The starting design is a 63-residue minibinder set against a DUF3211 domain-containing protein from the Sulfolobaceae.

Target: MSEVLNYTLQEIQEGKYKIETDEENLELILHPVLLKVFKKDDKYSFVVQNIISVNTDKPRFGPLCSSNTLNSRPAKIRKIEVLNEPKIVLKIDEKIFNIIIKVTNISIYPDYRDSFGSPCVMVSTVVLY

Starting design: NEKTIVDYIEADSVDELEDVKEEIEEELGDYLDEEEIEKIIETIRFILEKGESISVYIQPEGL

Modelled complex:
């Protein structure tokens, strides 16, 4: 049986990453949004949407980001430095949950640019608790 | 199951929030309910009020 739960947010920590590529260096901030919590078969599920901010040290303009961007060739990432790990702390019926948002993939598409001169970026995550 | 729903959103001003919300409702409304969209918009508002910009692919997850 699946049941949507009420909760109290206690803390949200954004993720912050410095990423070196062969073309440019990026700062990426990941803001997790907890959309819904539900329980099924005595197991909790946390629905999270991430919001991304990206800054580059070499801003330049190009074709705008779109779904077509995802078909282009991603940049080679040389190094990722994790400055902060994203997490959510919440309370359900007096129990505290520390939810880790683990980044599993970062893809950077330097041939396409946002309106601010940064490359288009896609981030994949998994939720751990 | 290979079908990924992705919408790309960017903004640098709270003045854009109504347009951002309308786009999310239009493109992702079959996958996100009104409460979920409001939570996304409130987070974007918070980010923009701090002077940051956003540049993100929104992909409904956990469905």
């Amino acid at each position: 049986m699946s049941e949507v739960l009420n909760y109290t947010l206690q803390e949200i920590q954004e993720g912050k990453y410095k990423i070196e590529t062969d073309e440019e260096n990026l700062e990426l901030i990941l803001h997790p949004v907890l959309l819904k919590v539900f329980k099924k078969d005595d197991k909790y599920s946390f629905v999270v949407q991430n919001i991304i901010s990206v800054n580059t040290d070499k801003p330049r303009f190009g074709p705008l980001c779109s779904s077509n961007t995802l078909n282009s060739r991603p940049a080679k990432i040389r190094k990722i430095e994790v400055l902060n790990e994203p997490k959510i702390v919440l309370k359900i019926d007096e129990k505290i949950f520390n939810i880790i948002i683990k980044v599993t993939n970062i893809s950077i598409y330097p041939d396409y640019r946002d309106s601010f001169g940064s490359p288009c970026v896609m981030v994949s995550t998994v939720v751990l608790y | 199951n290979e079908k990924t729903i992705v919408d790309y959103i960017e903004a640098d001003s709270v003045d854009e929030l109504e347009d951002v919300k309308e786009e999310i409702e239009e493109e992702l409304g079959d996958y996100l309910d009104e409460e979920e969209i409001e939570k996304i918009i409130e987070t974007i508002r918070f980010i923009l009020e701090k002077g940051e910009s956003i540049s993100v692919y929104i992909q409904p997850e956990g469905l």

The binder's second strand pairs with the target strand carrying Ile51 and Ile52, while its second helix lies across the target's His31, Val33, Leu35 and Ile51. Its first strand reaches the target's Cys65 and the loop from Asp114 to Phe116. Every structure and binding outcome here is computed, not measured. Each mutant is made from the best design so far and compared with it.

## Tyr57Phe

On the binder's second strand, Tyr57 hydrogen-bonds to the target's Thr69 and Ser66 backbone and rests against Val121 and Met122. Might Tyr57Phe be expected to bind more poorly?

No, it should bind far better, and it becomes the best design so far. Phe57 nestles among the target's Ser66, Thr69, Leu70, Cys120, Val121 and Met122. This largely nonpolar pocket probably suits a ring with no hydroxyl to bury.

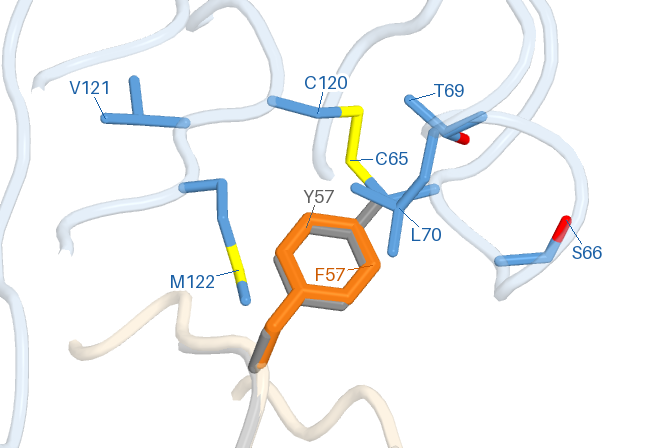
Tyr57Phe beside the target's Thr69, Leu70, Val121 and Met122, with the old side chain gray, the new one orange and target residues blue. Dashes in these pictures mark polar contacts in a single prediction; the discussion ignores those that don't recur across predictions.

## Lys39Trp and Ile54Trp

The binder's helical Lys39 hydrogen-bonds to the target's Tyr7 and Leu35 backbone, while Ile54, on the second strand, touches the target's Ile51. Is Lys39Trp with Ile54Trp a predicted gain, loss or neutral step?

A large loss. No reliable bound arrangement emerges. Either bulky ring could crowd the interface, but their effects cannot be separated.

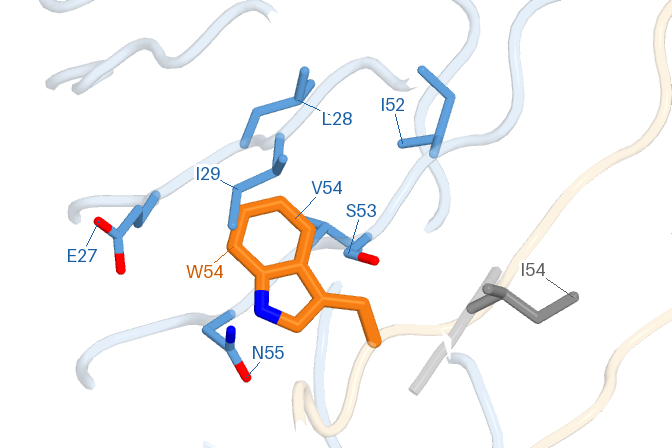
Ile54Trp, laid onto the earlier design's pose, near the target's Ile29, Ile52 and Val54.

## Leu32Glu and Lys39Gln

The binder's loop residue Leu32 only grazes the target's Leu35, which Lys39 both leans on and hydrogen-bonds to. Do Leu32Glu and Lys39Gln together compromise predicted recognition?

Yes, severely. Gln39 keeps the bond to the target's Tyr7 but loses Leu35, which Glu32 hardly reaches. Poorer cover for that leucine or a charge close to it may be responsible.

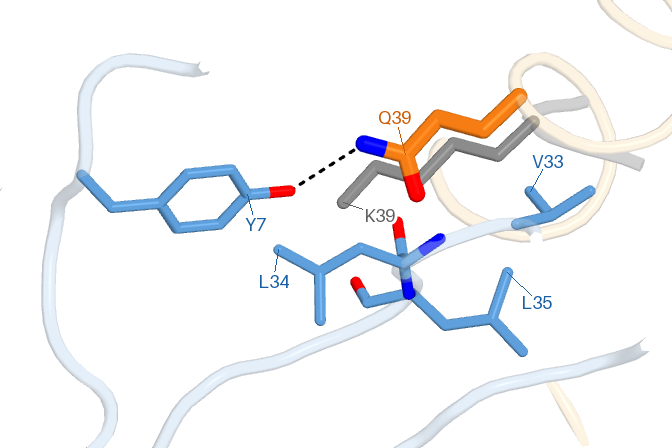
Lys39Gln with the target's Tyr7 and Leu35.

## Phe57Leu

The binder's Phe57 fills the pocket around the target's Leu70 and Val121. Would swapping in Phe57Leu improve predicted binding?

No, it is a major setback. Leu57 holds on to only the target's Met122. Being nonpolar is apparently not enough, since leucine lacks the ring's reach and flat face.

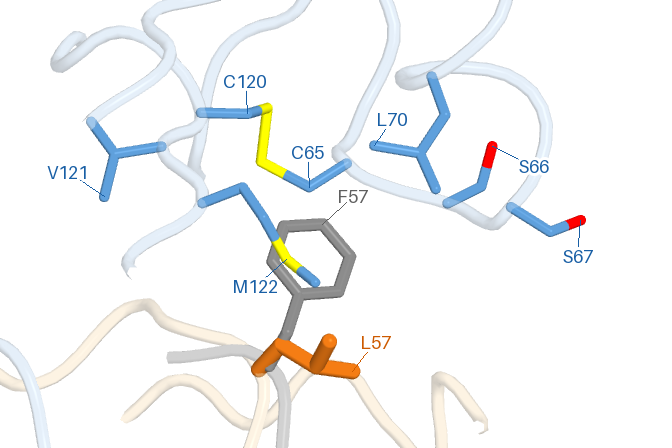
Phe57Leu near the target's Leu70, Val121 and Met122.

## Ile44Leu

Say we make Ile44Leu, where the binder's second helix presses on the target's Ile51. Should we expect a gain, a loss or no real change in binding?

A large loss. Leu44 still touches Ile51, although the binder's Gln59 slips off the target's Met122. The contacts do not explain so steep a drop; the different branching may disturb the helix's packing.

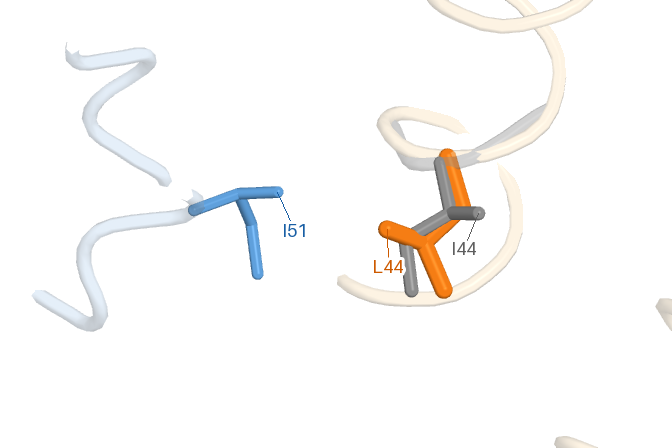
Ile44Leu next to the target's Ile51.

## Lys39Tyr and Phe57Lys

The binder's Lys39 links the target's Tyr7 and Leu35, and Phe57 occupies the nonpolar pocket. Might Lys39Tyr with Phe57Lys be expected to bind more poorly?

Yes, far poorer binding is expected, and no dependable placement is found. Burying a charge in the pocket is a plausible cause, though the change at 39 may contribute.

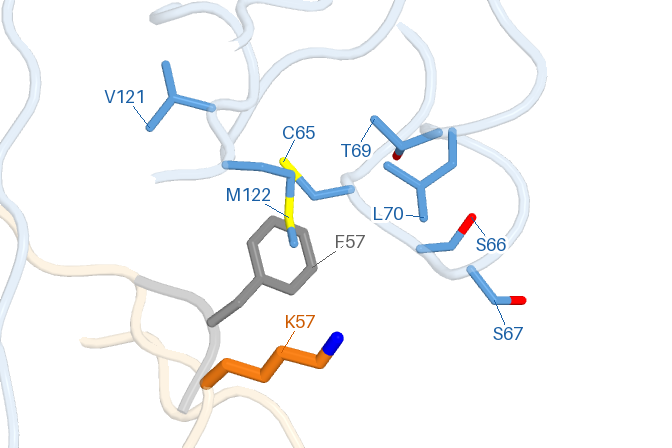
Phe57Lys near the target's Thr69, Leu70 and Met122.

## Ile40Trp

The binder's Ile40, on the second helix, lies against the target's Leu35 and Gln49. Does Ile40Trp count as a gain, a loss or neutral for predicted binding?

A heavy loss. Trp40 touches the same residues, but the binder's Asp33 loses its salt bridge to the target's Lys36, and Ser55 its hydrogen bond to the target's Asp114. The large ring probably nudges the binder out of position.

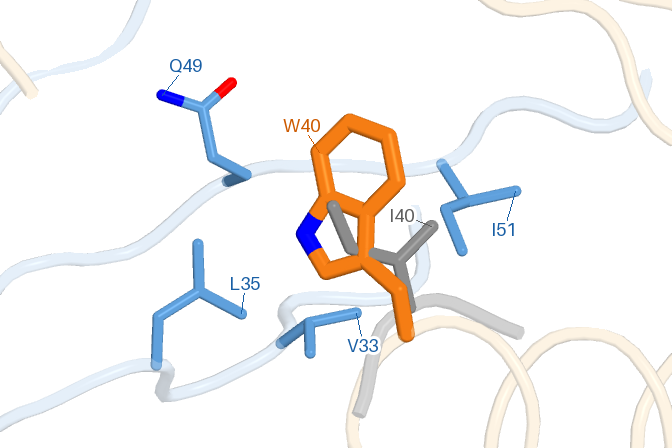
Ile40Trp with the target's Leu35 and Gln49.

## Ser55Asp and Phe57Tyr

On the binder's second strand, Ser55 hydrogen-bonds to the target's Asp114 and Phe57 sits in the pocket. Is the pair Ser55Asp and Phe57Tyr predicted to compromise recognition?

Yes, greatly. Asp55 keeps the backbone pairing with the target's Ile52 but brings a negative charge near Asp114, while Tyr57 no longer reaches the target's Leu70. Repulsion is plausible, but tyrosine has already fared much worse than phenylalanine here, so the aspartate's share is uncertain.

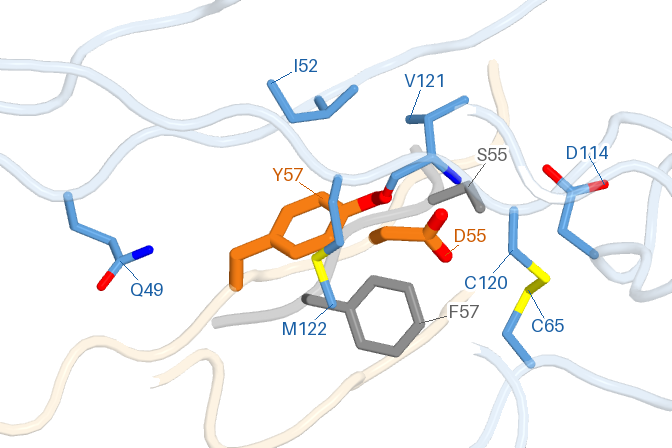
Ser55Asp and Phe57Tyr among the target's Ile52, Asp114, Val121 and Met122.

## Glu36Lys

The binder's helical Glu36 touches the target's Leu35 and forms a salt bridge with the target's Lys36. Would Glu36Lys be a predicted improvement on the best design so far?

No, it is a serious setback. The new lysine touches both residues, but the salt bridge disappears, as does the one from the binder's Asp33. The target's lysine appears to need acidic partners.

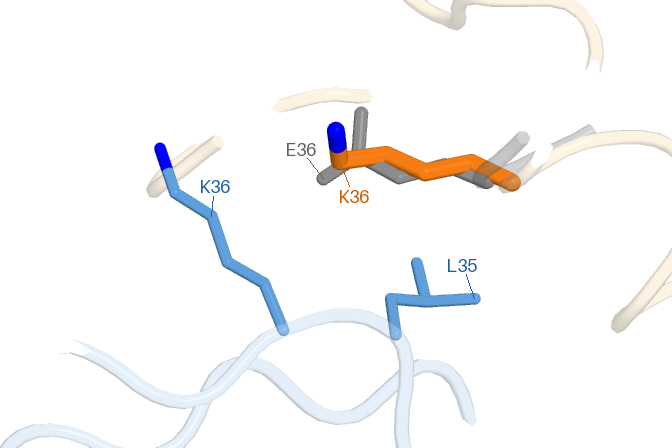
Glu36Lys facing the target's Leu35 and Lys36.

## Asp12Glu and Gly62Lys

Suppose we combine two loop changes: Asp12Glu, where the binder touches the target's Phe116, and Gly62Lys, where it has no lasting contact. Is the prediction a gain, a loss or no real change?

No real change, and the pair is not kept. Glu12 still touches Phe116 and Lys62 finds no steady partner. A salt bridge from the binder's Lys50 to the target's Glu14 lapses with little apparent cost.

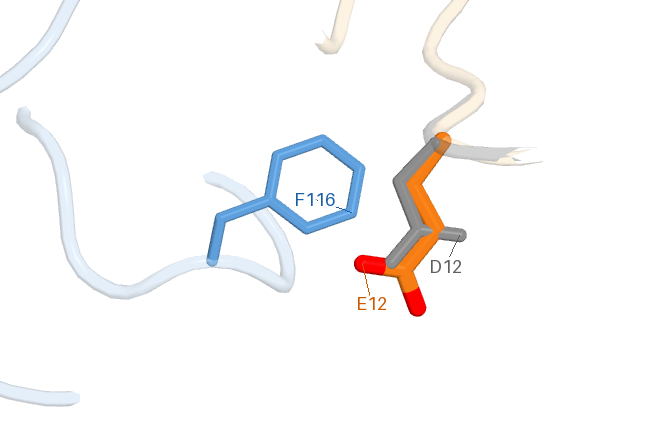
Asp12Glu beside the target's Phe116.

## Ile40Glu and Phe57Leu

The binder's Ile40 covers the target's Leu35 and Gln49, while Phe57 contacts the pocket around Leu70. Might we expect poorer binding from Ile40Glu with Phe57Leu?

Yes, much poorer, with no convincing bound structure. Phe57Leu is very costly alone, so any added harm from placing a charge against Leu35 remains a guess.

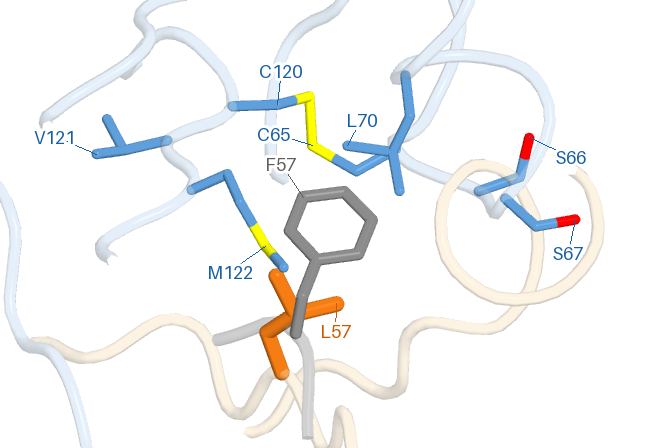
Phe57Leu, laid onto the earlier design's pose, near the target's Leu70, Val121 and Met122.

## Ser55Tyr

The binder's Ser55 pairs with the target's Ile52 through its backbone and also hydrogen-bonds to Asp114. Should Ser55Tyr be labelled a predicted gain, loss or neutral?

A large loss. Tyr55 keeps the pairing and reaches the target's Val54 and Val121, but gives up Asp114, and the binder's Val56 leaves Ile52. As Asp55 also lacks the Asp114 bond, this site seems to suit a small, uncharged hydrogen-bond donor.

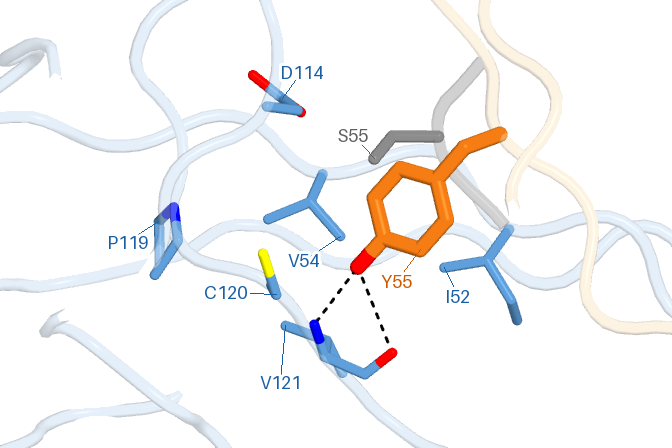
Ser55Tyr among the target's Ile52, Val54, Asp114 and Val121.

## Tyr8Trp

Tyr8, on the binder's first strand, rests on the target's Cys65. Does Tyr8Trp compromise recognition in the prediction?

Yes, badly. Trp8 spreads onto the target's Ser66, Cys120, Val121 and Met122, while the binder's Phe57 loses Ser66, Thr69 and Leu70. The two rings likely compete for one pocket, so tryptophan's extra contacts come at the expense of a better fit.

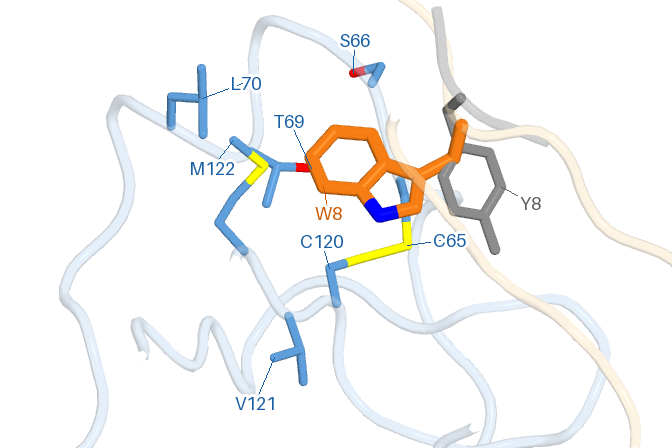
Tyr8Trp near the target's Cys65, Cys120, Val121 and Met122.

## Leu32Phe and Val56Thr

The binder's Leu32 brushes the target's Leu35, and Val56, on the second strand, lies against the target's Ile51 and Ile52. Would adopting Leu32Phe with Val56Thr improve predicted binding?

Yes, it is an improvement, and both changes are carried forward. Phe32 settles against Leu35. Thr56, shaped much like valine, keeps both isoleucine contacts and adds a hydrogen bond to the Ile52 backbone. Either or both could account for the gain.

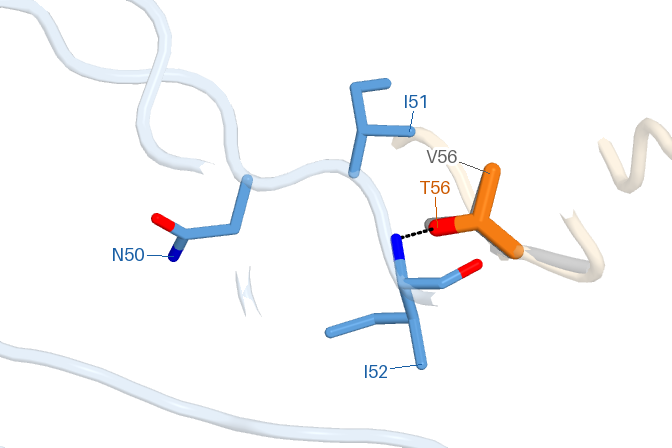
Val56Thr alongside the target's Asn50, Ile51 and Ile52.

## Asp33Glu and Phe57Leu

Say we make Asp33Glu, at a binder loop residue salt-bridged to the target's Lys36, along with Phe57Leu in the pocket. Is a gain, a loss or no real change expected?

A loss. Glu33 scarcely reaches Lys36, and Leu57 only skims the target's Gln49, Asn50 and Met122. The vacated pocket could be explanation enough, given how Phe57Leu fares alone.

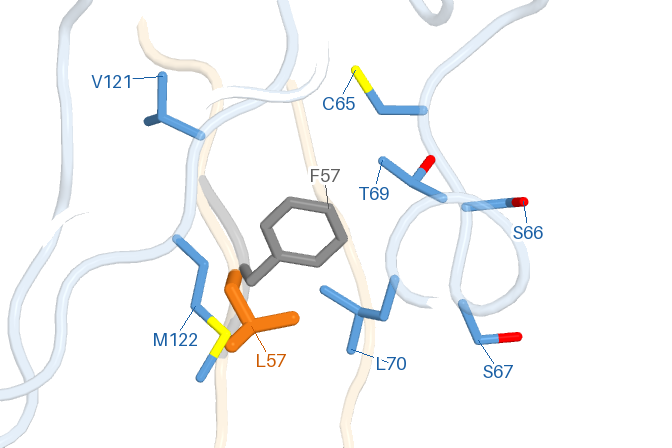
Phe57Leu near the target's Thr69, Leu70, Val121 and Met122.

## Glu10His

Glu10, on the binder's first strand, hydrogen-bonds to the side chain and backbone of the target's Ser115 and touches Phe116. Might Glu10His be expected to weaken binding?

Yes, considerably. His10 still bonds to Ser115 and meets the target's Leu64 and Asp114, but loses the backbone bond and Phe116. The binder's Ser55 also loses its bond to Asp114. Glutamate's flexible carboxylate probably fits this loop better than a ring does.

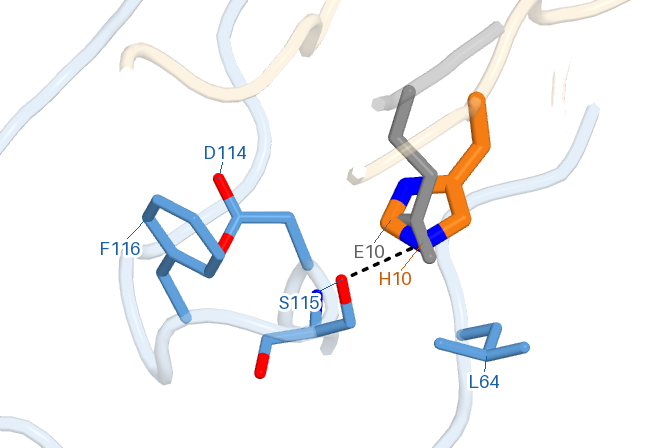
Glu10His with the target's Leu64, Asp114, Ser115 and Phe116.

## What this target wants

The best design overall carries Leu32Phe, Val56Thr and Tyr57Phe. It has a confidently modelled interface and is predicted to bind far better than the starting design.

Final design: NEKTIVDYIEADSVDELEDVKEEIEEELGDYFDEEEIEKIIETIRFILEKGESISTFIQPEGL

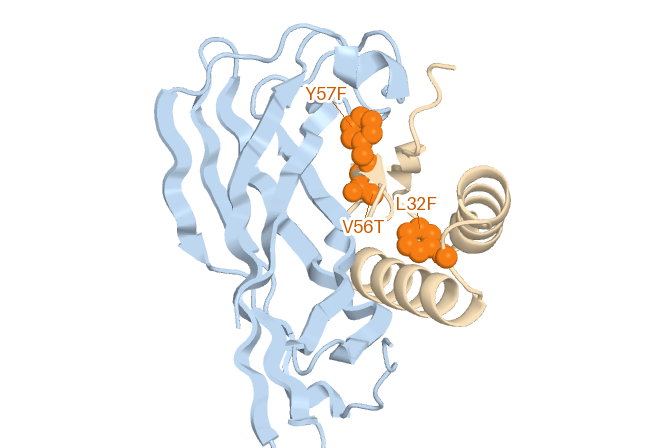
The final complex, with the target pale blue, the binder pale orange and the side chains that differ from the start as orange spheres.

The predictions favor phenylalanine at binder position 57, filling the pocket formed by the target's Thr69, Leu70 and Cys120 to Met122. They favor a second strand paired with the target's Ile52, with a small donor at 55 for Asp114. Threonine at 56 and phenylalanine at 32 are favored as a pair.

On the binder's helix, they favor isoleucine at 40 and 44, against the target's Leu35 and Ile51, and an acid at 36 facing the target's Lys36. Glutamate at 10 suits the target's Ser115 loop. Lysine at 39, isoleucine at 54 and aspartate at 33 are reasonable to keep, though none is changed alone.

The predictions argue against tyrosine or leucine at 57, a positive charge at 36, and larger rings at 8, 40 or 55, even when those rings create new contacts.